Designing a minibinder against a Paenibacillus DUF3969 protein

The chemical problem at this site is one of mixed character. Aromatic rings, small polar side chains and charges of both signs lie close together on strands and loops, and a binder must cover the greasy parts without stranding polar groups away from water. The target is a DUF3969 family protein from Paenibacillus, or possibly one domain of it.

Target sequence: MESKVMFKIILESVNGEQLDQVFEEGNVKYLQQNEDKFEMLGELSTCSYDVYSSKDMDMLILELVRLKEMPLDSNEIKHIEEIISLADKCKNIENIRLIITPF

Starting binder, 79 residues: DAEWERFRPRLRIFVRNFRAAYPDVPADASDAELRARFRGPYEKMLRSLARAGRAESEQLDFLSSEAGREVMLRLYRAQ

The two are predicted to dock like this:
Amino acid sequence: MESKVMFKIILESVNGEQLDQVFEEGNVKYLQQNEDKFEMLGELSTCSYDVYSSKDMDMLILELVRLKEMPLDSNEIKHIEEIISLADKCKNIENIRLIITPF
Amino acid sequence: DAEWERFRPRLRIFVRNFRAAYPDVPADASDAELRARFRGPYEKMLRSLARAGRAESEQLDFLSSEAGREVMLRLYRAQ
């Protein structure tokens, strides 16, 4: 198990100012999914910065809602809800982006 | 030199994450095999640094150069 590897989910202005961040040790285990079931979560990488704009947020939220239907514990579900909250902000506020990265 | 030091923490994370993602790579893999296995993931990391505004073209040129790839190889073997 890769419990030391984790994704940081960062909300940033397009100018690079960090506005918010959530992370949870071990979240790679359930956030990183197979490409055949999830388009966006299936492309997450522990070796890159995955950068998303407001136009991506509808799909990301859809996939995160679907992910909550899997057999996850309450802390994992809570963390997914925190990410959905950031994605909602990114969807509704101009000129910000969401970054998922282990860095 | 200065470019290596600026990116060394990220390069160490890359190596650790790569090793965890590809546990089937043997400890005695040849340099050629390691360079081939690194190519895709490393190039993805470099493109994402630019996209995320974390690196400029001169820094990317160094990291993608033979010297940068040699540093990655040494970091991998040191762990």

The binder meets the target through its first two helices and the loop after the second. Every mutation is in the binder, and each candidate is built from and compared with the incumbent, the best design so far. All structures and binding changes here are computed predictions, not laboratory observations.

What does R10N + N17D + R51L + A52V do to the starting design?

Prediction: Affinity decreases sharply. The model cannot place this candidate reliably, so only the old contacts offer clues. Binder Arg10 hydrogen-bonds to target Tyr49, and binder Asn17 to the backbone of target Thr46. Asn at 10 may be too short, while Asp at 17 lacks a side-chain hydrogen-bond donor. Val could also crowd binder position 52, where Ala lies against target Tyr49.

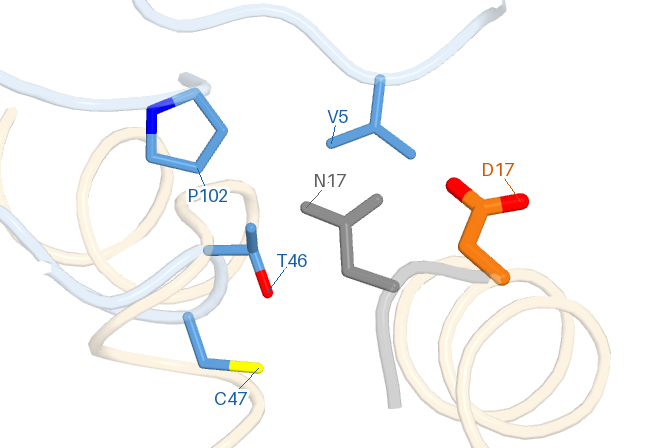
N17D laid onto the earlier pose near target Val5, Thr46, Cys47 and Pro102, with the old side chain gray, the new one orange and target residues blue. In every panel, a dashed line is a polar contact in that particular model; the discussion ignores those that don't recur across predictions.

How does R8E + S48A + S65T + R69Q fare?

Prediction: It underperforms badly in silico, with no trustworthy pose. Of these binder residues only Ser48, in helix 2, steadily touches the target, hydrogen-bonding to the backbone of Tyr49. Ala cannot make that bond, though the other mutations may also contribute.

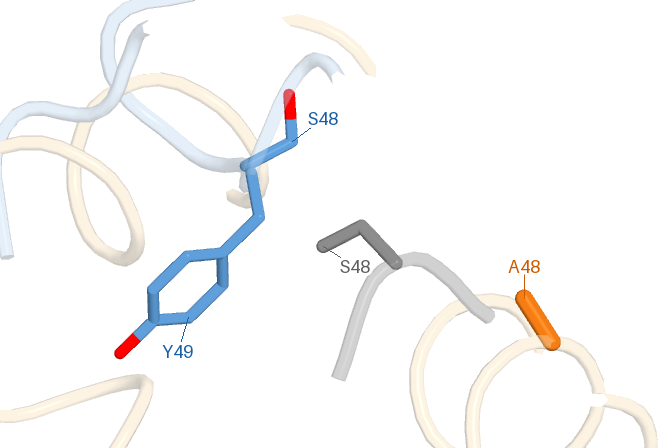
S48A laid onto the earlier pose beside target Ser48 and Tyr49.

What follows from W4A + R12E + R51A?

Prediction: Affinity decreases, and the docking becomes uncertain. Binder Trp4 and Arg12 have no lasting target contact, and binder Arg51 only grazes the surface, so the contacts do not explain the loss.

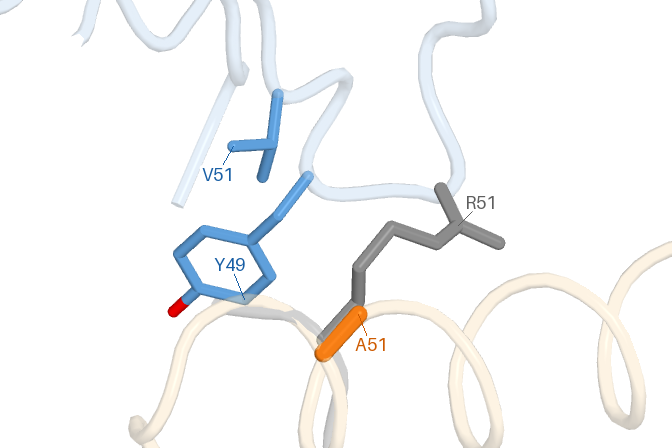
R51A near target Tyr49 and Val51.

What is the effect of R10H + F14W + S48R + R51Y?

Prediction: These mutations are predicted to diminish binding greatly, leaving no dependable complex. Binder Phe14 rests on target Cys47, and binder Ser48 on target Ser48 and Tyr49. Trp and Arg are much larger and may hold the surfaces apart, while His at 10 may miss the hydrogen bond that Arg makes.

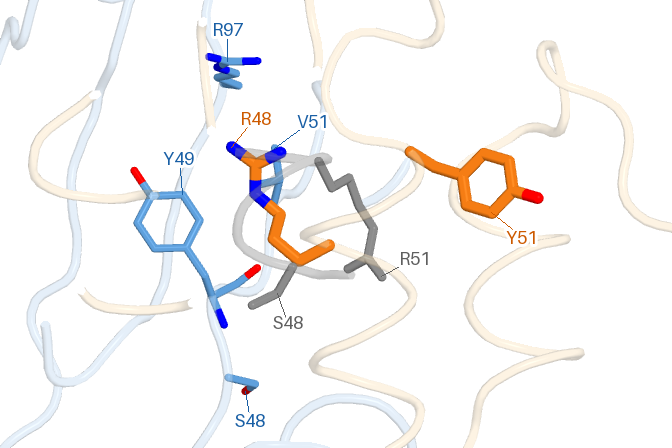
S48R and R51Y with target Ser48, Tyr49, Val51 and Arg97.

How does I13W + L49E compare with the incumbent?

Prediction: It underperforms by a wide margin in silico and finds no convincing pose. Binder Ile13 packs against target Phe103, and binder Leu49 against target Tyr49. Trp may be too bulky for the first contact, and Glu brings to the second a charge that is costly to bury.

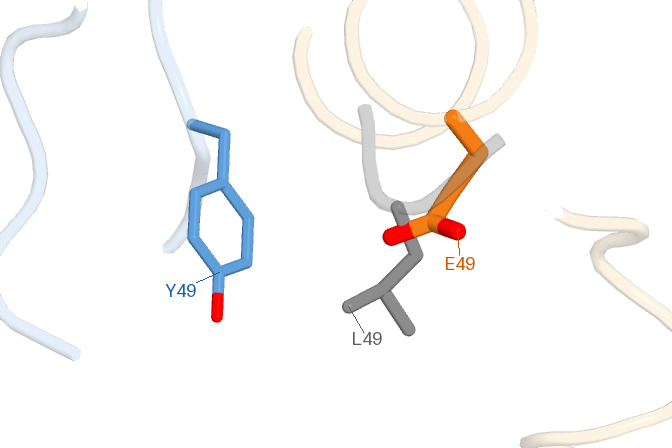
L49E laid onto the earlier pose next to target Tyr49.

What happens with M45L + S48G, both in helix 2?

Prediction: Affinity increases greatly, and this candidate becomes the incumbent. Binder Met45 touches target Cys47 and Phe103, whereas Leu45 reaches both aromatic residues, Tyr49 and Phe103. Gly at 48 gives up the serine's hydrogen bond and only brushes the target. Meanwhile binder Lys44 gains a contact with target Ser45, a hydrogen bond to the backbone of target Glu43, and another from its own backbone to target Ser48. Removing a side chain plausibly lets the helix settle closer, although the two mutations share the credit.

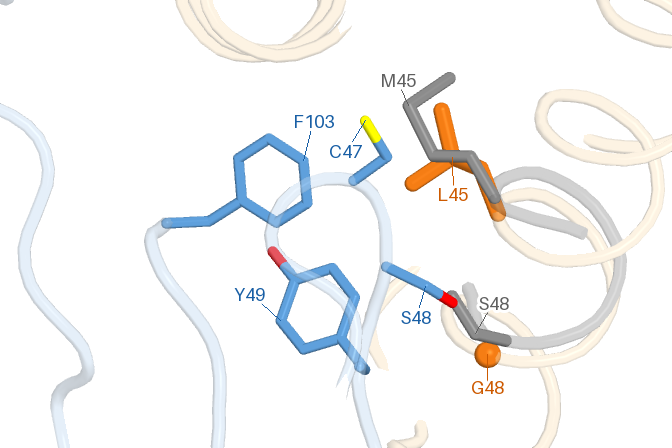
M45L and S48G with target Cys47, Ser48, Tyr49 and Phe103.

Where does P9K + F14V + L45V + R54N lead?

Prediction: Affinity decreases steeply, and no pose is reliable. Val shortens the binder's hydrophobic side chains at 14 and 45, probably leaving gaps over target Cys47, Tyr49 and Phe103. Asn cannot replace the salt bridge from binder Arg54, in the loop, to target Glu12. The design carrying M45L + S48G stays.

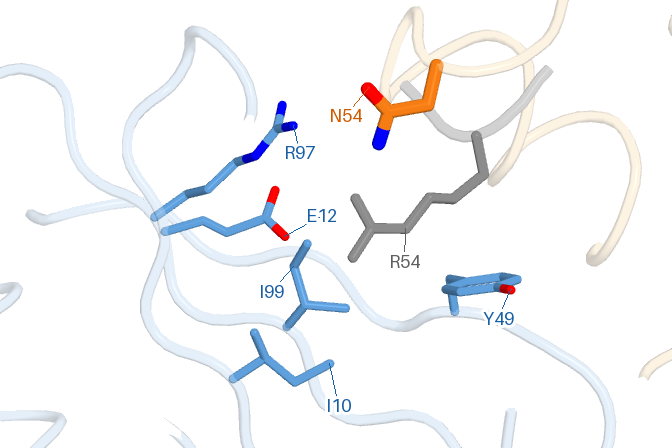
R54N laid onto the earlier pose near target Glu12, Tyr49 and Arg97.

What about R12M + A21E + L49A?

Prediction: The candidate strongly underperforms in silico and cannot be docked with confidence. Binder Arg12 has no regular target contact, and binder Ala21 hardly reaches target Thr46. The likeliest cause is trimming binder Leu49 to a methyl group, which would cover much less of target Tyr49.

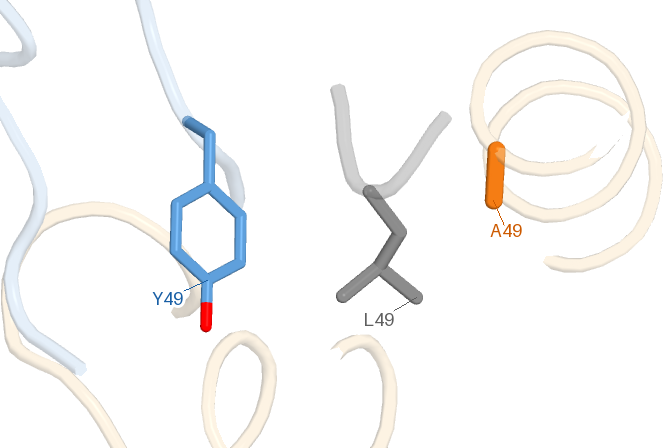
L49A laid onto the earlier pose beside target Tyr49.

How does binding respond to I13H + G53E?

Prediction: The pair is predicted to diminish binding substantially, with no settled pose. His puts a polar ring where binder Ile13 meets target Phe103 and, like Trp, may not fit. Binder Gly53 skims target Arg97, so Glu might offer a charge pair, but the loop may depend on glycine's backbone freedom.

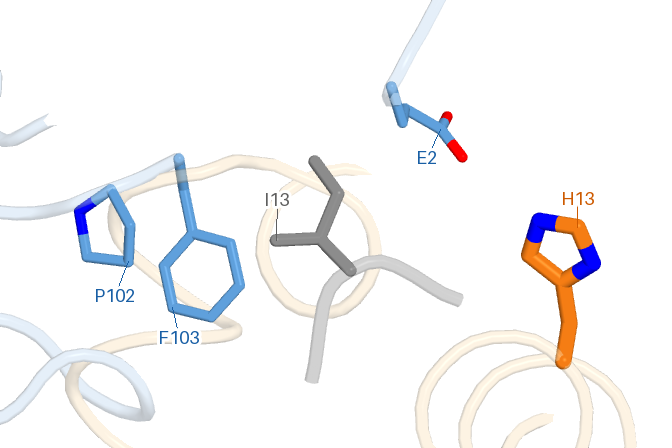
I13H laid onto the earlier pose near target Glu2, Pro102 and Phe103.

What comes of R8E + L45M + G48A?

Prediction: Affinity decreases heavily, and the binding mode is unclear. Binder position 8 is away from the interface. Met at 45 undoes the change that brought contact with target Tyr49, and Ala at 48 may add bulk at a close approach without supplying the hydrogen bond that Ser offered.

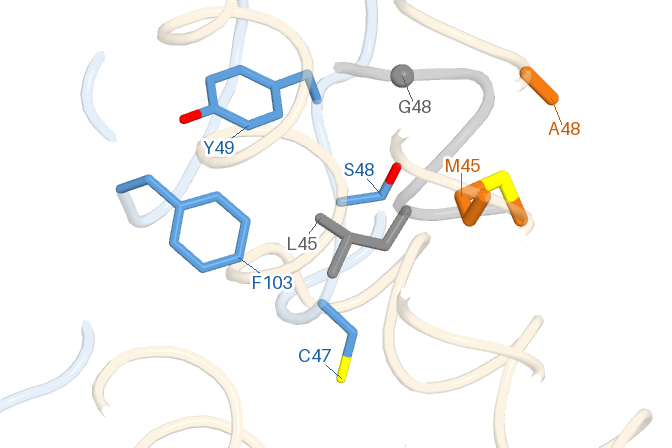
L45M and G48A laid onto the earlier pose with target Cys47, Ser48, Tyr49 and Phe103.

What does R10L + I13T + A20E, all in helix 1, do?

Prediction: It outperforms the incumbent in silico and replaces it. Binder Leu10 trades arginine's hydrogen bond to target Tyr49 for packing against that residue, while still touching target Phe103. The smaller binder Thr13 keeps its contact with Phe103, and binder Phe14 now reaches it too. Binder Glu20 adds a hydrogen bond to target Ser3, where Ala had no steady contact. A better hydrophobic fit and the new polar contact could each help.

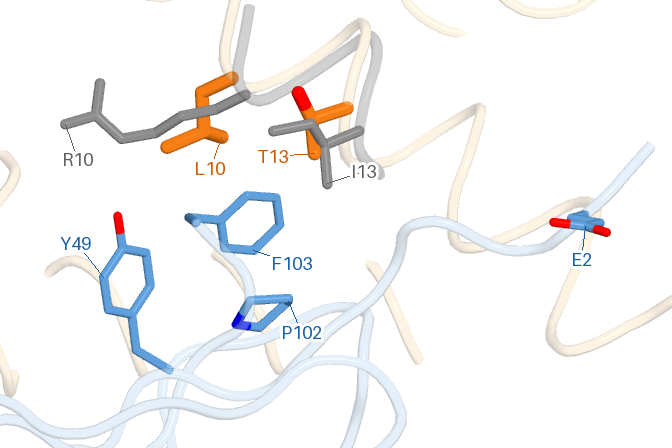
R10L and I13T with target Glu2, Tyr49, Pro102 and Phe103.

How does F14Y + E20D + G48R perform?

Prediction: Affinity decreases drastically, with no credible pose. Arg at binder position 48 probably collides with target Ser48 and Tyr49. Tyr at 14 adds a hydroxyl to a ring lying against target Cys47 and Phe103, and Asp at 20 has less reach toward target Ser3.

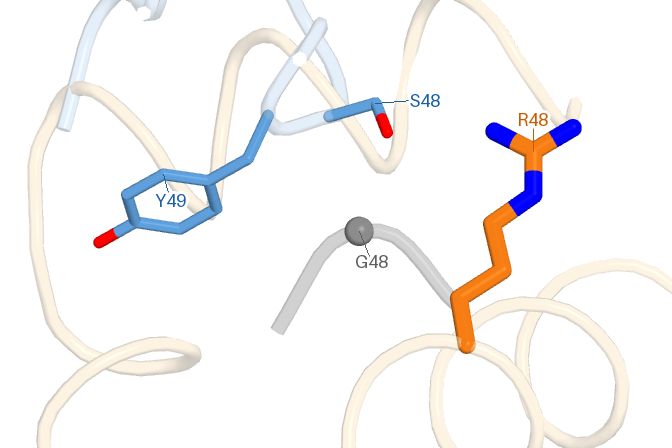
G48R laid onto the earlier pose next to target Ser48 and Tyr49.

What is the result of L10Y + L49F?

Prediction: It underperforms severely in silico, although it still docks. Binder Tyr10 touches target Phe103 but loses target Tyr49, which binder Phe49 still contacts. Binder Arg54 gains a hydrogen bond to that tyrosine, but binder Leu45 shifts off it toward target Ser48, and binder Lys44 loses its contact with target Ser45 and its backbone bond to target Ser48. The larger rings seem to displace helix 2.

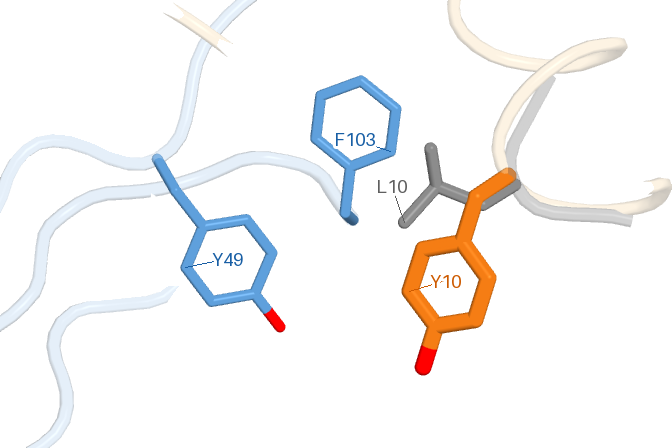
L10Y beside target Tyr49 and Phe103.

And P9A + E20A + L45M + G48A?

Prediction: This set is predicted to diminish binding markedly, and its placement is unreliable. Ala at binder position 20 cannot hydrogen-bond to target Ser3. L45M + G48A has now accompanied a large loss with different partners, which points to that pair without separating its members.

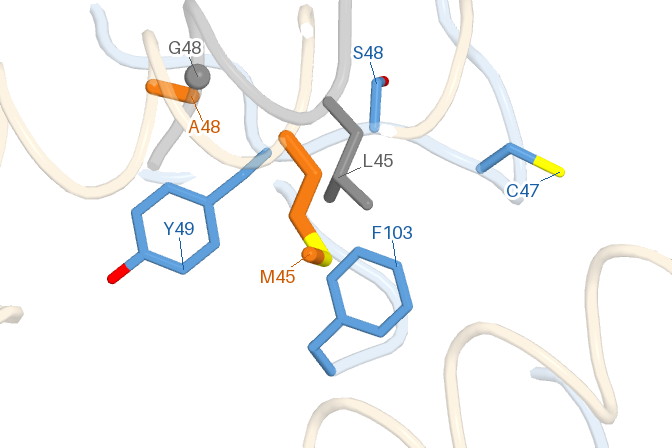
L45M and G48A with target Cys47, Ser48, Tyr49 and Phe103.

What does T13S + E20D + A21M bring?

Prediction: Affinity is essentially unchanged, so the incumbent remains. Binder Ser13 still touches target Phe103, binder Asp20 still hydrogen-bonds to target Ser3, and binder Met21 gains packing on target Ser45 and Cys47. However, binder Leu10 loses target Tyr49, binder Phe14 loses target Phe103, and binder Lys44 loses target Ser45. Gains and losses may cancel. This tolerance also makes E20D a less likely cause of the drop with F14Y + E20D + G48R.

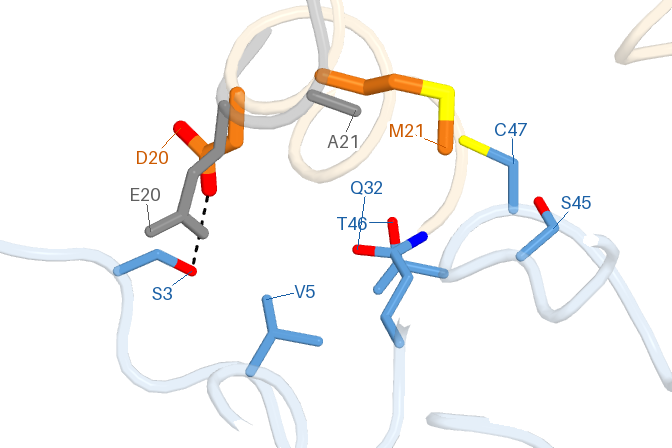
A21M and E20D near target Ser3, Val5, Ser45, Thr46 and Cys47.

How does E3I + Q59D + E66D + L73V fare?

Prediction: These mutations are predicted to boost binding, and all are carried forward. They lie in binder helices 1, 3 and 4, and none steadily touches the target before or after. The contacts offer no explanation, though an indirect effect through the binder's fold is possible.

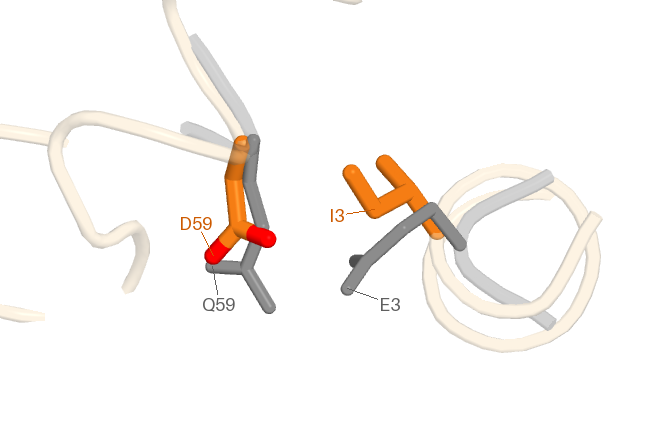
E3I and Q59D, with no target residue close enough to be drawn.

What happens with G40A + R51A + A67E?

Prediction: It ties with the incumbent in silico and is not kept. Binder Arg51 by now hydrogen-bonds to the backbone of target Val51. Ala loses that bond but retains the packing on Val51 and its own backbone bond to target Arg97. With binder positions 40 and 67 off the interface, the long side chain at 51 appears dispensable here.

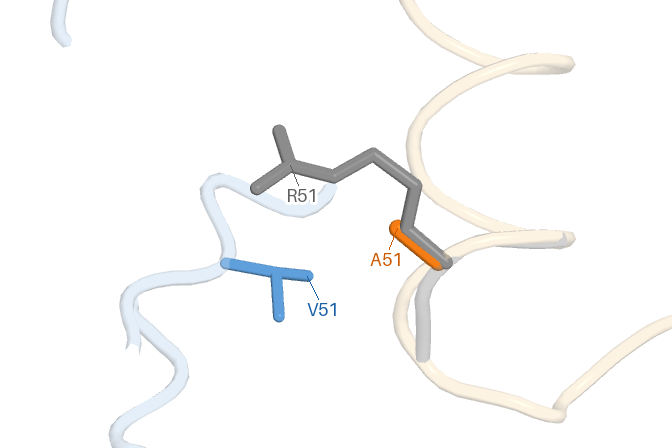
R51A next to target Val51.

What is the effect of D1N + A67E?

Prediction: Affinity stays about level, and the incumbent holds. Neither the binder's first residue nor its position 67, in helix 4, makes lasting target contact in either form, which is consistent with these charge changes mattering little.

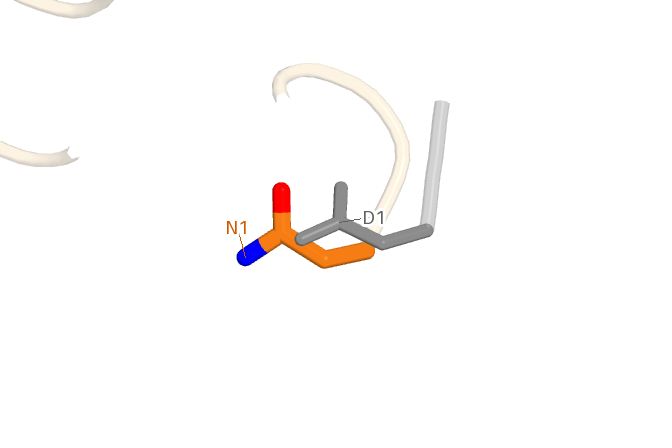
D1N, with no target residue near enough to be shown.

How does L49V + R51Y + R54W compare?

Prediction: Affinity decreases dramatically, and no dependable pose emerges. Val at binder position 49 has less reach toward target Tyr49, and Tyr at 51 is unlikely to reproduce arginine's bond to target Val51. Trp at 54 removes a positive charge from beside target Arg97, but also forfeits the salt bridge to target Glu12.

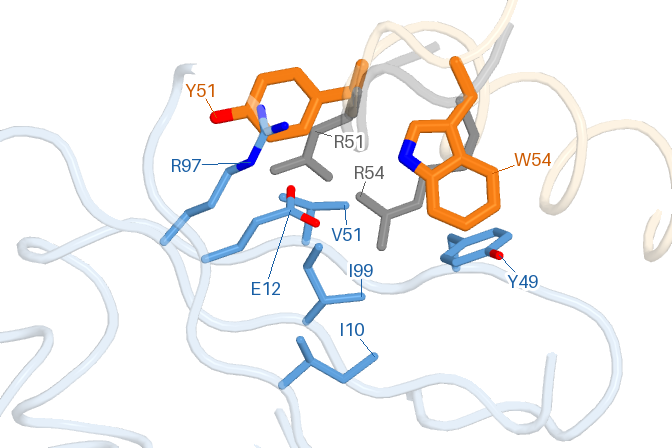
R54W and R51Y with target Glu12, Tyr49, Val51 and Arg97.

The best design overall combines M45L + S48G, R10L + I13T + A20E and E3I + Q59D + E66D + L73V. It far outperforms the starting design in silico, and its interface is modelled with confidence.

Final sequence: DAIWERFRPLLRTFVRNFREAYPDVPADASDAELRARFRGPYEKLLRGLARAGRAESEDLDFLSSDAGREVMVRLYRAQ

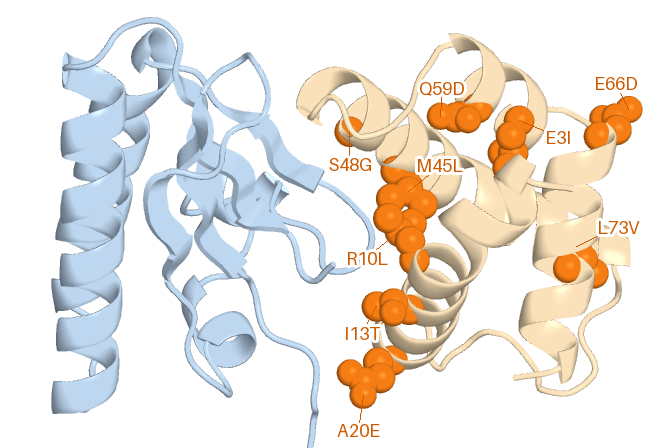
The whole final complex, with the target pale blue, the binder pale orange and the side chains that differ from the start as orange spheres.

What does this target want from a binder? The predictions favor closely fitted, mostly hydrophobic cover for target Tyr49 and Phe103. In the final model, binder Leu10 spans both, Leu49 and Ala52 lie against the tyrosine, and Thr13, Phe14 and Leu45 meet the phenylalanine, with Phe14 also on target Cys47. Gly is favored at binder position 48, and a modest side chain such as Thr or Ser at 13.

Around this center, the predictions favor polar partners. Binder Asn17 hydrogen-bonds to the backbone of target Thr46, and an acidic residue at 20 reaches target Ser3. Binder Lys44 bonds to the backbone of target Glu43 and pairs with target Asp50, while binder Arg54 pairs with target Glu12. The binder's backbone at 51 and 52 engages target Arg97.

The predictions disfavor Ala or Arg at binder position 48, bulky rings at 10 and 13, and every tested replacement of Phe14, Leu49 or Arg54. Because mutations always come in groups, these are recurring patterns, and the contribution of any one residue remains an inference.